Substitutions in an antibody Fv modelled against GraR

The site on the response regulator GraR of Malaciobacter molluscorum posed a mixed chemical problem. Its helices and loops placed charged groups beside aromatic and aliphatic side chains, so a binder had to cover nonpolar surface without stranding charges. All structures and binding outcomes here were computed, not measured.

Target sequence: MLEVNGLFLYLNQNIAEYKENTIELSKKEFQLLYSLLKSADKIVSRETLLEVLWSDVDFVDDNTLSVNMTRVRKRLEDLGISEVIETKRGQGYKIAVRW

Starting Fv: VH: QVQLVQSGAEVKKPGSSVKVSCKASGGTFSTGAVSWVRQAPGQGLEWMGWILTIFGRTNYAQKFQGRVIITADESSNTAYMELNSLKSEDTAVYYCAKRTYYYSEGSGKDTVQFAEIWGQGTMVTVSS VL: DIVLTQTPLSLPVSLGDQASISCRSSQSLLSSNGDNYLHWYLQKPGQSPKLLIYKASNRVSGVPDRFSGSGSGTDFTLKISRVEAEDLGVYFCSQFVNKGRMTFGAGTKLELK

Predicted starting complex, target first:
Amino acid sequence: MLEVNGLFLYLNQNIAEYKENTIELSKKEFQLLYSLLKSADKIVSRETLLEVLWSDVDFVDDNTLSVNMTRVRKRLEDLGISEVIETKRGQGYKIAVRW
Amino acid sequence: QVQLVQSGAEVKKPGSSVKVSCKASGGTFSTGAVSWVRQAPGQGLEWMGWILTIFGRTNYAQKFQGRVIITADESSNTAYMELNSLKSEDTAVYYCAKRTYYYSEGSGKDTVQFAEIWGQGTMVTVSS
Amino acid sequence: DIVLTQTPLSLPVSLGDQASISCRSSQSLLSSNGDNYLHWYLQKPGQSPKLLIYKASNRVSGVPDRFSGSGSGTDFTLKISRVEAEDLGVYFCSQFVNKGRMTFGAGTKLELK
């Protein structure tokens, strides 16, 4: 279980929890969000994020990361957390702890 | 620049177990998957399974399901493959391998590339 | 699992010859973005396999341009324009599209006549 400022991730269930709300994430969504939260407020490289997507994709390609990051943003909005994932063009992504 | 260094050769009796180690040197493999592949003498390559090290998630080939256990120790940058109930046909060289991904910036568009690093192999001989 | 069938299994050559190796997949390896997820390896005697070509036609850094890969869908070819002594060994095609479950062709032994 990983916790950052009241946001909980449950590794074995692919579940995210914030306040009274819980949602089930896909494997890809969970792996990306977990990796970002483990390094909260720091940039996580595109290469690192691609490596964590490996296990649940038939192919890893140019748009796999961006599509799944968009889904992660939407899942955070479903929990009431908006506009916290920052794209750092040419570098990677950062989750800023502001919820 | 990451290298995978495996444990040394082993001679085992039928019915015993073997545990082969695979350590990342010159870097880490706390992210991504580590795969195990074996090759019996004079034979082709046979995939055994993988572990996604940061999460401890595994996927095993059906042939080895129930006999193979793949684990990882993030603190030591080491993955392990344990094969139980050994038989003479398990005599093989056992390899670990890791895929890495990187972006190359050419012609104004980033393209995803990958590289693959293999350990040197570990000979396991099963004989009575 | 996806079956990869290589031909020939043995390919005797003289140095300087062109060599051609075929790999056929039981299922298409063409993705929706146009990439073909078929890879080629060389294993020299006493060594671990080394990746030569990924995604059908992309050479790994440091692989000479006499190696070329082609094909799409289910049919793939690896060509060596002028075989050198360092090219001898066993060539494998490989794929891992089904949740990373790798399969390999049986191998093609490139050897001197």
């Amino acid at each position: 279980m990983l916790e950052v400022n009241g946001l909980f991730l449950y590794l074995n269930q692919n579940i995210a929890e914030y306040k009274e709300n819980t949602i089930e994430l896909s494997k890809k969504e969970f792996q990306l969000l977990y990796s970002l939260l483990k390094s909260a407020d720091k940039i996580v490289s595109r290469e690192t994020l691609l490596e964590v997507l490996w296990s649940d994709v038939d192919f890893v390609d140019d748009n796999t990361l961006s599509v799944n990051m968009t889904r992660v943003r939407k899942r955070l909005e479903d929990l009431g957390i908006s506009e916290v994932i920052e794209t750092k063009r040419g570098q990677g992504y950062k989750i800023a702890v502001r919820w | 620049q990451v290298q995978l260094v495996q444990s040394g050769a082993e001679v085992k009796k039928p019915g015993s177990s073997v545990k082969v180690s695979c350590k990342a040197s010159g870097g880490t493999f706390s992210t991504g998957a580590v795969s195990w592949v074996r090759q019996a003498p004079g034979q082709g390559l046979e995939w055994m399974g993988w572990i996604l090290t940061i999460f401890g998630r595994t996927n095993y080939a059906q042939k080895f399901q129930g006999r193979v256990i793949i684990t990882a120790d993030e603190s030591s940058n080491t993955a392990y493959m344990e094969l139980n109930s050994l038989k003479s046909e398990d005599t093989a060289v056992y390899y670990c391998a890791k895929r890495t991904y990187y972006y190359s910036e050419g012609s104004g568009k980033d393209t995803v590339q990958f590289a693959e690093i293999w350990g040197q192999g570990t000979m396991v001989t099963v004989s009575s | 699992d996806i079956v990869l069938t290589q031909t020939p299994l043995s390919l005797p050559v003289s140095l300087g010859d062109q060599a051609s190796i075929s790999c056929r997949s039981s299922q298409s390896l063409l993705s929706s973005n146009g990439d073909n997820y078929l890879h080629w390896y060389l294993q020299k005697p006493g060594q671990s396999p080394k990746l030569l070509i990924y995604k059908a036609s992309n050479r790994v850094s440091g692989v000479p341009d006499r190696f070329s890969g082609s094909g799409s869908g289910t049919d793939f070819t690896l060509k060596i324009s002028r075989v050198e002594a360092e090219d001898l060994g066993v060539y494998f095609c490989s794929q891992f599209v089904n949740k990373g479950r790798m399969t390999f062709g049986a191998g093609t032994k490139l050897e001197l006549k």

Numbering is sequential along each chain, and residues without a heavy-chain or light-chain label belong to the target. Each candidate was compared with the template, the best design up to that point.

Candidate 1. Light-chain Y37M replaced a CDR-L1 tyrosine that lay against F59 and hydrogen-bonded to the V60 backbone. This binder was predicted to underperform the template by far, and no reliable pose emerged. Methionine lacks both ring and hydroxyl, either of which may have mattered.

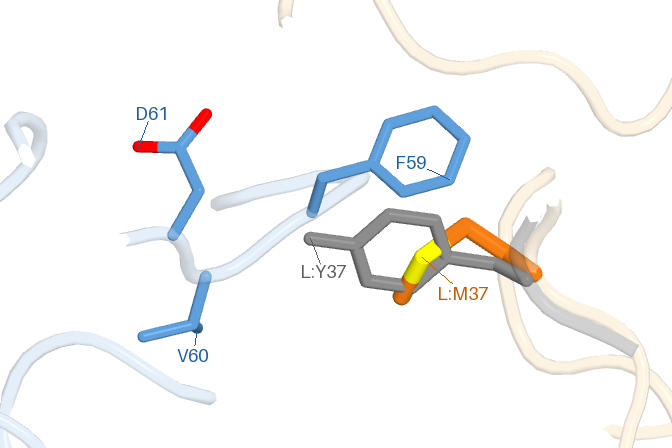
Light-chain Y37M overlaid on the template's pose near F59, V60 and D61, with the old side chain gray, the new one orange and target residues blue. In every panel, a dashed line is a polar contact in that particular model; the description keeps to bonds found in a majority of the models.

Candidate 2. Heavy-chain Y103V replaced a CDR-H3 tyrosine that contacted R46, E47 and L50. The mutant was classed as affinity-enhancing in the prediction and became the template. Valine sat against different residues, I43, S45 and Q91, while light-chain D35 gained a salt bridge to R46, although light-chain K55 also approached that positive charge. The smaller side chain probably allowed the interface to reseat.

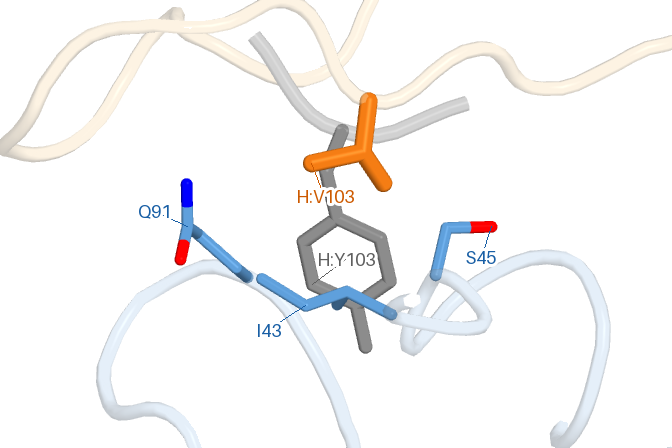
Heavy-chain Y103V near I43, S45 and Q91, with the earlier binder overlaid on the variant's pose.

Candidate 3. Heavy-chain V103H exchanged that valine, with its contacts to I43, S45 and Q91, for histidine. The variant was expected to bind less tightly than the template. Histidine retained only I43 of the three, suggesting that a compact aliphatic group fitted here better than either ring.

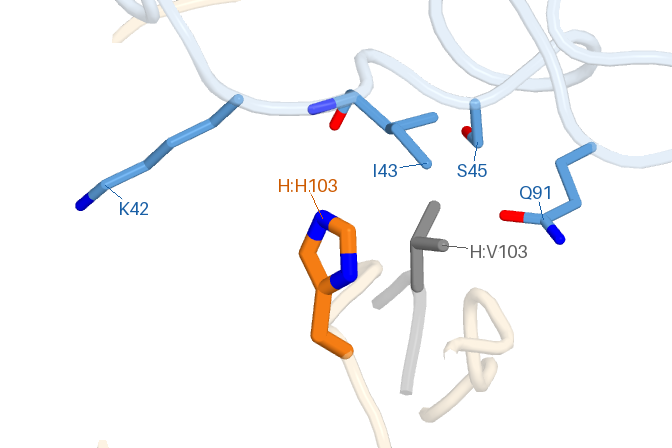
Heavy-chain V103H near K42, I43, S45 and Q91.

Candidate 4. Heavy-chain T111S/light-chain G100E altered a CDR-H3 threonine hydrogen-bonded to Q91 and a CDR-L3 glycine that grazed W54. The binder was predicted to fall far short of the template and could not be placed with confidence. Glutamate may have crowded W54 or been repelled by the nearby acidic loop, but the two effects were not separated.

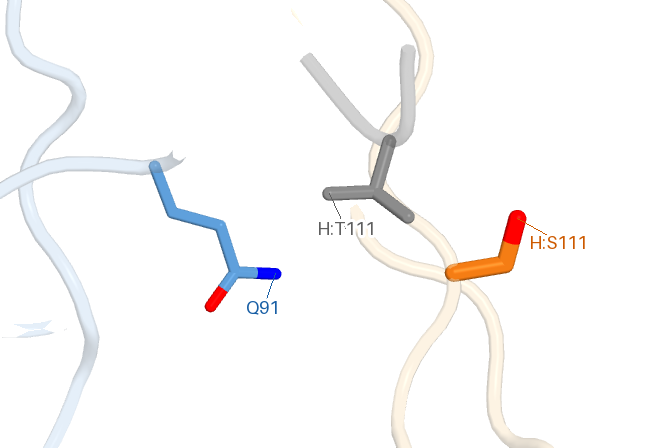
Heavy-chain T111S overlaid on the template's pose near Q91.

Candidate 5. Heavy-chain R57N/V112T changed a CDR-H2 arginine hydrogen-bonded to Q31 and the V52 backbone, and a CDR-H3 valine resting on Q91. The pair was computed to enhance affinity, and both entered the template. Asparagine hydrogen-bonded to K27, Q31 and S55, while threonine and light-chain Y37 each bonded to E47. A neutral amide plausibly suited the neighborhood of K27 better than a positive charge, though neither substitution was tested alone.

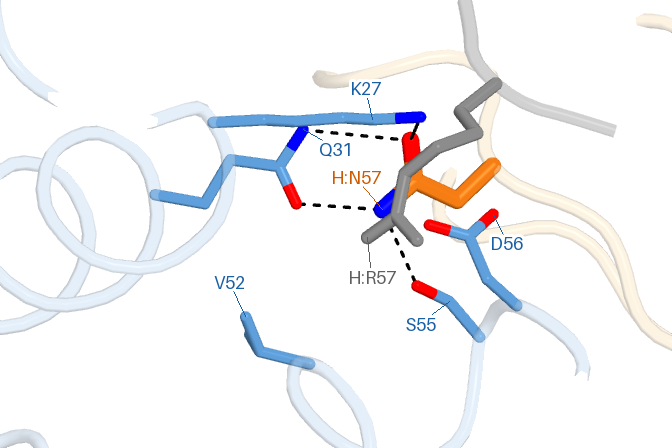
Heavy-chain R57N near K27, Q31, V52, S55 and D56.

Candidate 6. Heavy-chain N57L/Y101S removed that hydrogen-bonding asparagine and a CDR-H3 tyrosine that covered E47 and E51 and bonded to the latter. The variant was expected to bind far less tightly than the template. Leucine touched only K27, and serine hardly reached the target. Lost polar bonds and lost packing around E51 could both have contributed.

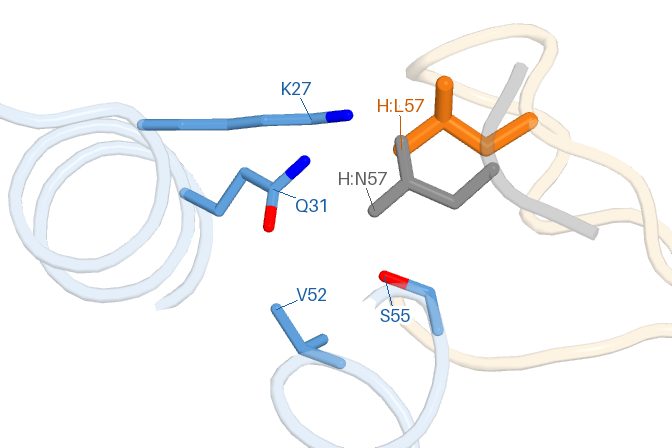
Heavy-chain N57L near K27, Q31, V52 and S55.

Candidate 7. Heavy-chain T31D/I54V replaced a CDR-H1 threonine that brushed K38 and T48, and a CDR-H2 isoleucine lying against L11, Y34 and K38. This binder was predicted to roughly match the template, which was kept. Aspartate found no stable partner and valine retained Y34, so the lost contacts seemed to matter little.

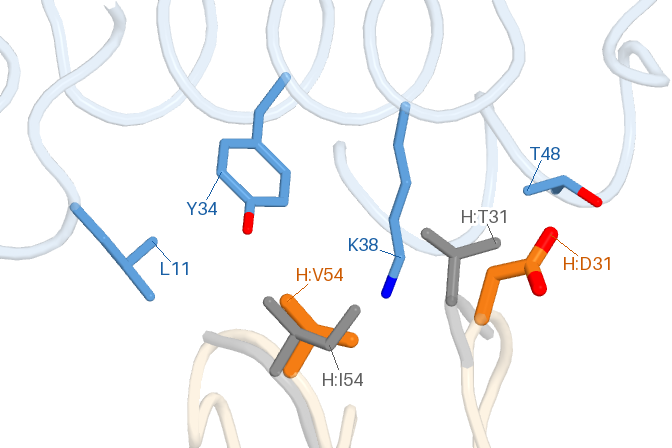
Heavy-chain T31D/I54V near L11, Y34, K38 and T48.

Candidate 8. Heavy-chain F55L/T111Y altered a CDR-H2 phenylalanine seated on L11, Q31 and Y34, and a threonine now only skimming G90. The mutant was modelled as strongly affinity-reducing. Leucine lost L11, tyrosine scarcely touched Q91, and heavy-chain N57 lost its bond to Q31. Leucine may have underfilled its patch, although the added bulk in CDR-H3 could also have been responsible.

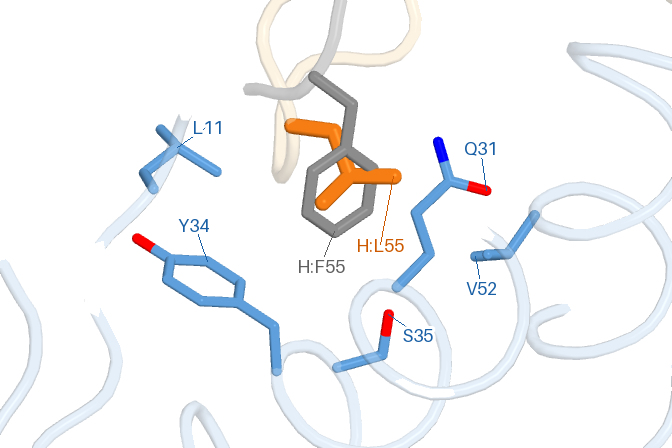
Heavy-chain F55L near L11, Q31, Y34, S35 and V52.

Candidate 9. Heavy-chain A33T enlarged a CDR-H1 alanine in slight contact with E51. The variant was expected to bind about as tightly as the template and was not adopted. Threonine remained marginal, while heavy-chain Y101 traded E51 for backbone hydrogen bonds with S45 and T48, apparently an even exchange.

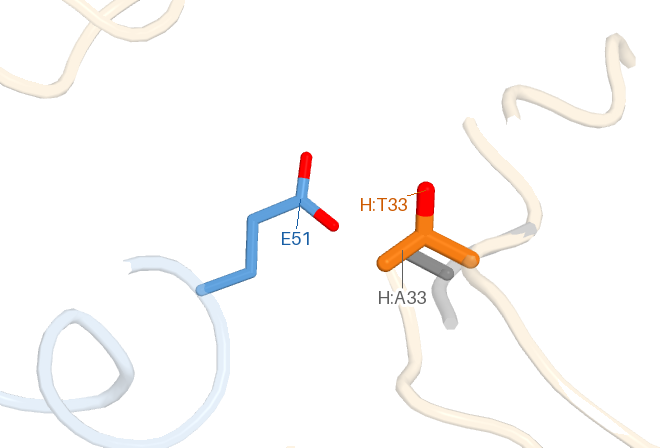
Heavy-chain A33T near E51.

Candidate 10. Heavy-chain T112V/light-chain N98S reverted the threonine bonded to E47 and shortened a CDR-L3 asparagine at the edge of W54. The binder was predicted to perform about as well as the template, which stayed. Valine lay against S45, E47 and Q91, and serine grazed D58. The threonine's hydrogen bond thus appeared dispensable, though new bonds to Q91 and D62 elsewhere may have compensated.

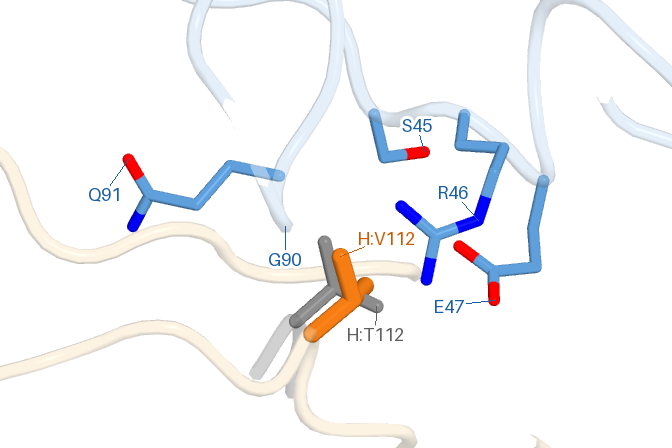
Heavy-chain T112V near S45, R46, E47, G90 and Q91.

Candidate 11. Light-chain N98G removed the same side chain bordering W54. The mutant was computed to be affinity-neutral and was set aside. Glycine made only glancing contacts with W54, D58, F59 and V60, implying that the asparagine had contributed little.

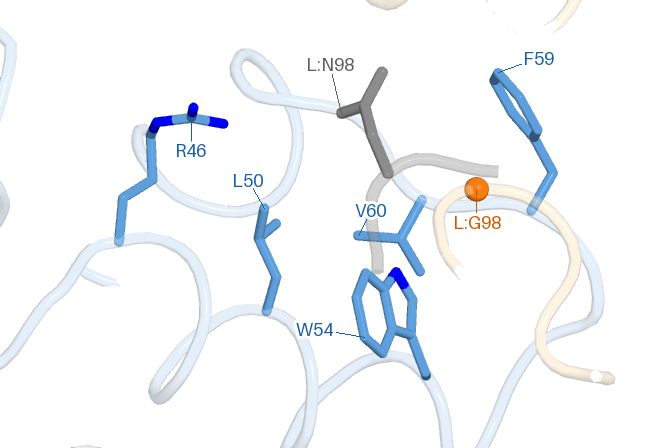
Light-chain N98G near R46, L50, W54, F59 and V60.

Candidate 12. Heavy-chain W50H/F114Y changed a CDR-H2 tryptophan spanning E51, W54 and S55, and a CDR-H3 phenylalanine without a consistent contact. The variant was expected to bind less tightly than the template. Tyrosine reached E47, but histidine merely brushed S55. Losing the broad indole surface was a plausible cause, though it was not isolated.

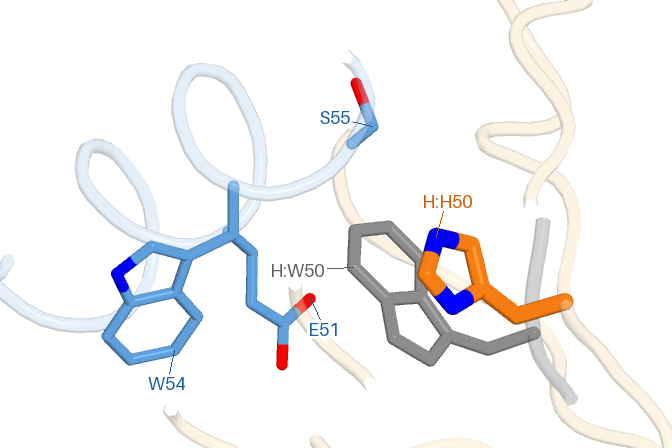
Heavy-chain W50H near E51, W54 and S55.

Candidate 13. Heavy-chain G32R/L52I replaced a CDR-H1 glycine just touching E51 and a CDR-H2 leucine packed against E51 and V52. This binder was predicted to underperform the template. Arginine hydrogen-bonded to T48, but isoleucine made little contact and heavy-chain Y101 lost its bond to E51. Either the added bulk or the altered branching may have disturbed the fit along this helix.

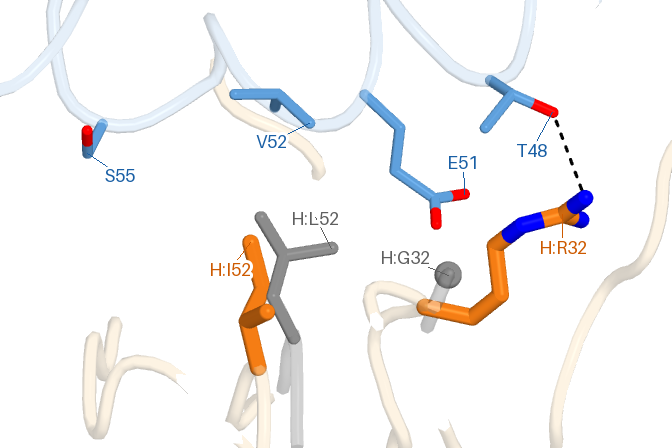
Heavy-chain G32R/L52I near T48, E51, V52 and S55.

Candidate 14. Light-chain N98Q lengthened the asparagine beside W54. The prediction classed it as affinity-neutral, leaving the template unchanged. Glutamine also only skimmed W54, consistent with a peripheral position indifferent to the side chains tried.

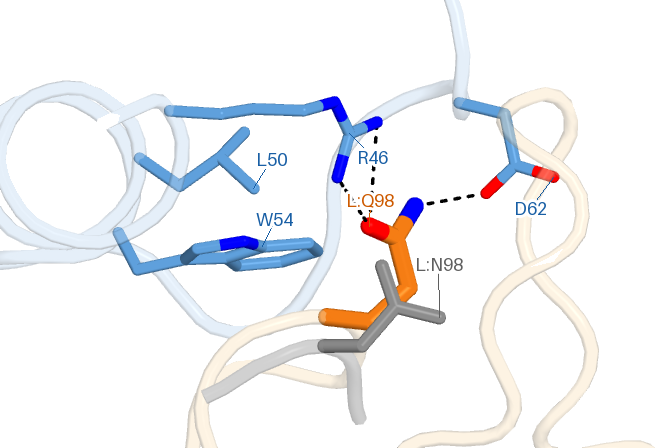
Light-chain N98Q near R46, L50, W54 and D62.

Candidate 15. Heavy-chain I54V/light-chain N33S shortened the isoleucine on L11, Y34 and K38, and a CDR-L1 asparagine resting on R46. The variant was expected to bind more tightly and became the template. Valine kept L11 and Y34, and serine hydrogen-bonded to D62 through its backbone and side chain. Because heavy-chain I54V had appeared in the neutral candidate 7, the serine was the likelier, though unproven, contributor.

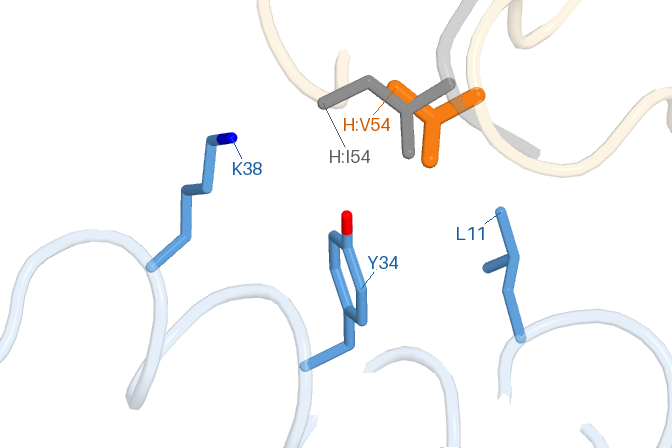
Heavy-chain I54V near L11, Y34 and K38.

Candidate 16. Heavy-chain T31I/light-chain S33A replaced a threonine now contacting Y34 and S35, and the serine bonded to D62. The binder was predicted to roughly match the template, which was retained. Isoleucine added T48, while alanine lost the bonds to D62. Either these changes offset each other, or small size mattered more than hydrogen bonding at light-chain position 33.

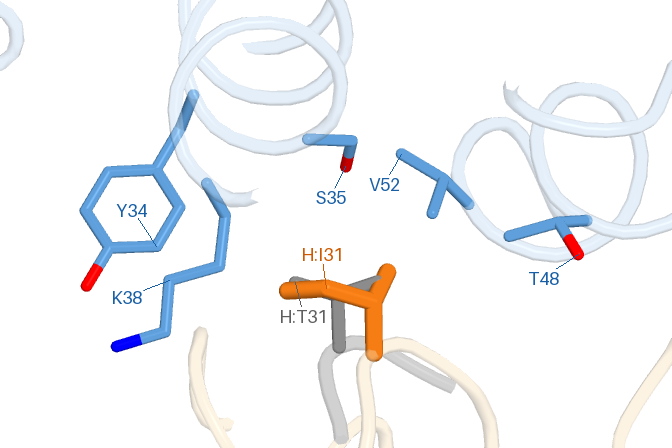
Heavy-chain T31I near Y34, S35, K38, T48 and V52.

Candidate 17. Heavy-chain K98L/light-chain L29Y altered a CDR-H3 lysine and a CDR-L1 leucine in slight contact with E51 and V60, respectively. The mutant was modelled as strongly affinity-reducing. The new leucine had no lasting contact, tyrosine grazed F59, and heavy-chain A33 lost its hold on E51. Such marginal contacts did not explain so large a drop; removing a positive charge near E51 or reshaping either loop might have.

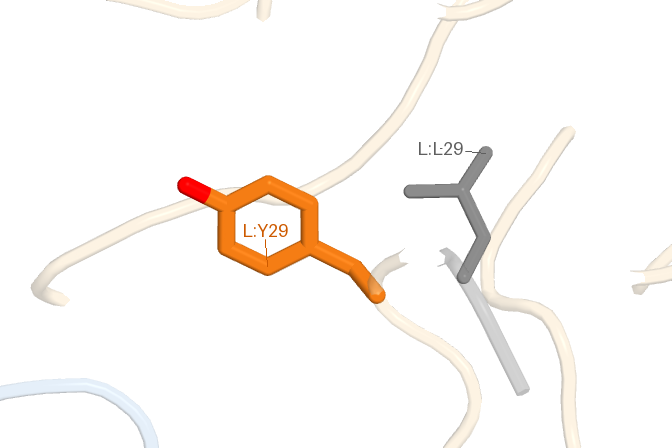
Light-chain L29Y, with no target residue near enough to be drawn.

Candidate 15 was the best design overall and was predicted to bind far better than the starting Fv, with a confidently modelled interface. It carried heavy-chain I54V/R57N/Y103V/V112T and light-chain N33S.

Final Fv: VH: QVQLVQSGAEVKKPGSSVKVSCKASGGTFSTGAVSWVRQAPGQGLEWMGWILTVFGNTNYAQKFQGRVIITADESSNTAYMELNSLKSEDTAVYYCAKRTYYVSEGSGKDTTQFAEIWGQGTMVTVSS VL: DIVLTQTPLSLPVSLGDQASISCRSSQSLLSSSGDNYLHWYLQKPGQSPKLLIYKASNRVSGVPDRFSGSGSGTDFTLKISRVEAEDLGVYFCSQFVNKGRMTFGAGTKLELK

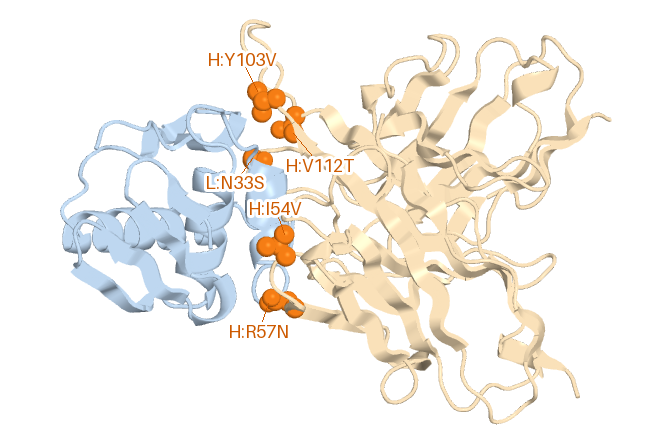
The final complex, with the target pale blue, the binder pale orange and side chains differing from the start shown as orange spheres.

The predictions favored aromatic side chains at the core of the interface: light-chain Y37 on E47 and F59, heavy-chain Y101 on E47 and E51, heavy-chain W50 on W54, and heavy-chain F55 on L11, Q31 and Y34. Only the first was replaced alone. They also favored a compact aliphatic residue at heavy-chain 103, facing I43, S45 and Q91, and a small one at light-chain 33, beside D62. A neutral amide was favored at heavy-chain 57, although its hydrogen bonds did not persist in the final model. Salt bridges from light-chain D35 to R46 and light-chain K55 to E47 completed the charge pairing, but were not tested.

Heavy-chain 31 and 33 and light-chain 98 tolerated the changes tried. The predictions argued against shrinking the core aromatics or placing a ring at heavy-chain 103. Less certainly, since these substitutions came in pairs, they argued against large charged residues at heavy-chain G32 or light-chain G100, and against replacing heavy-chain L52, K98 or T111 or light-chain L29.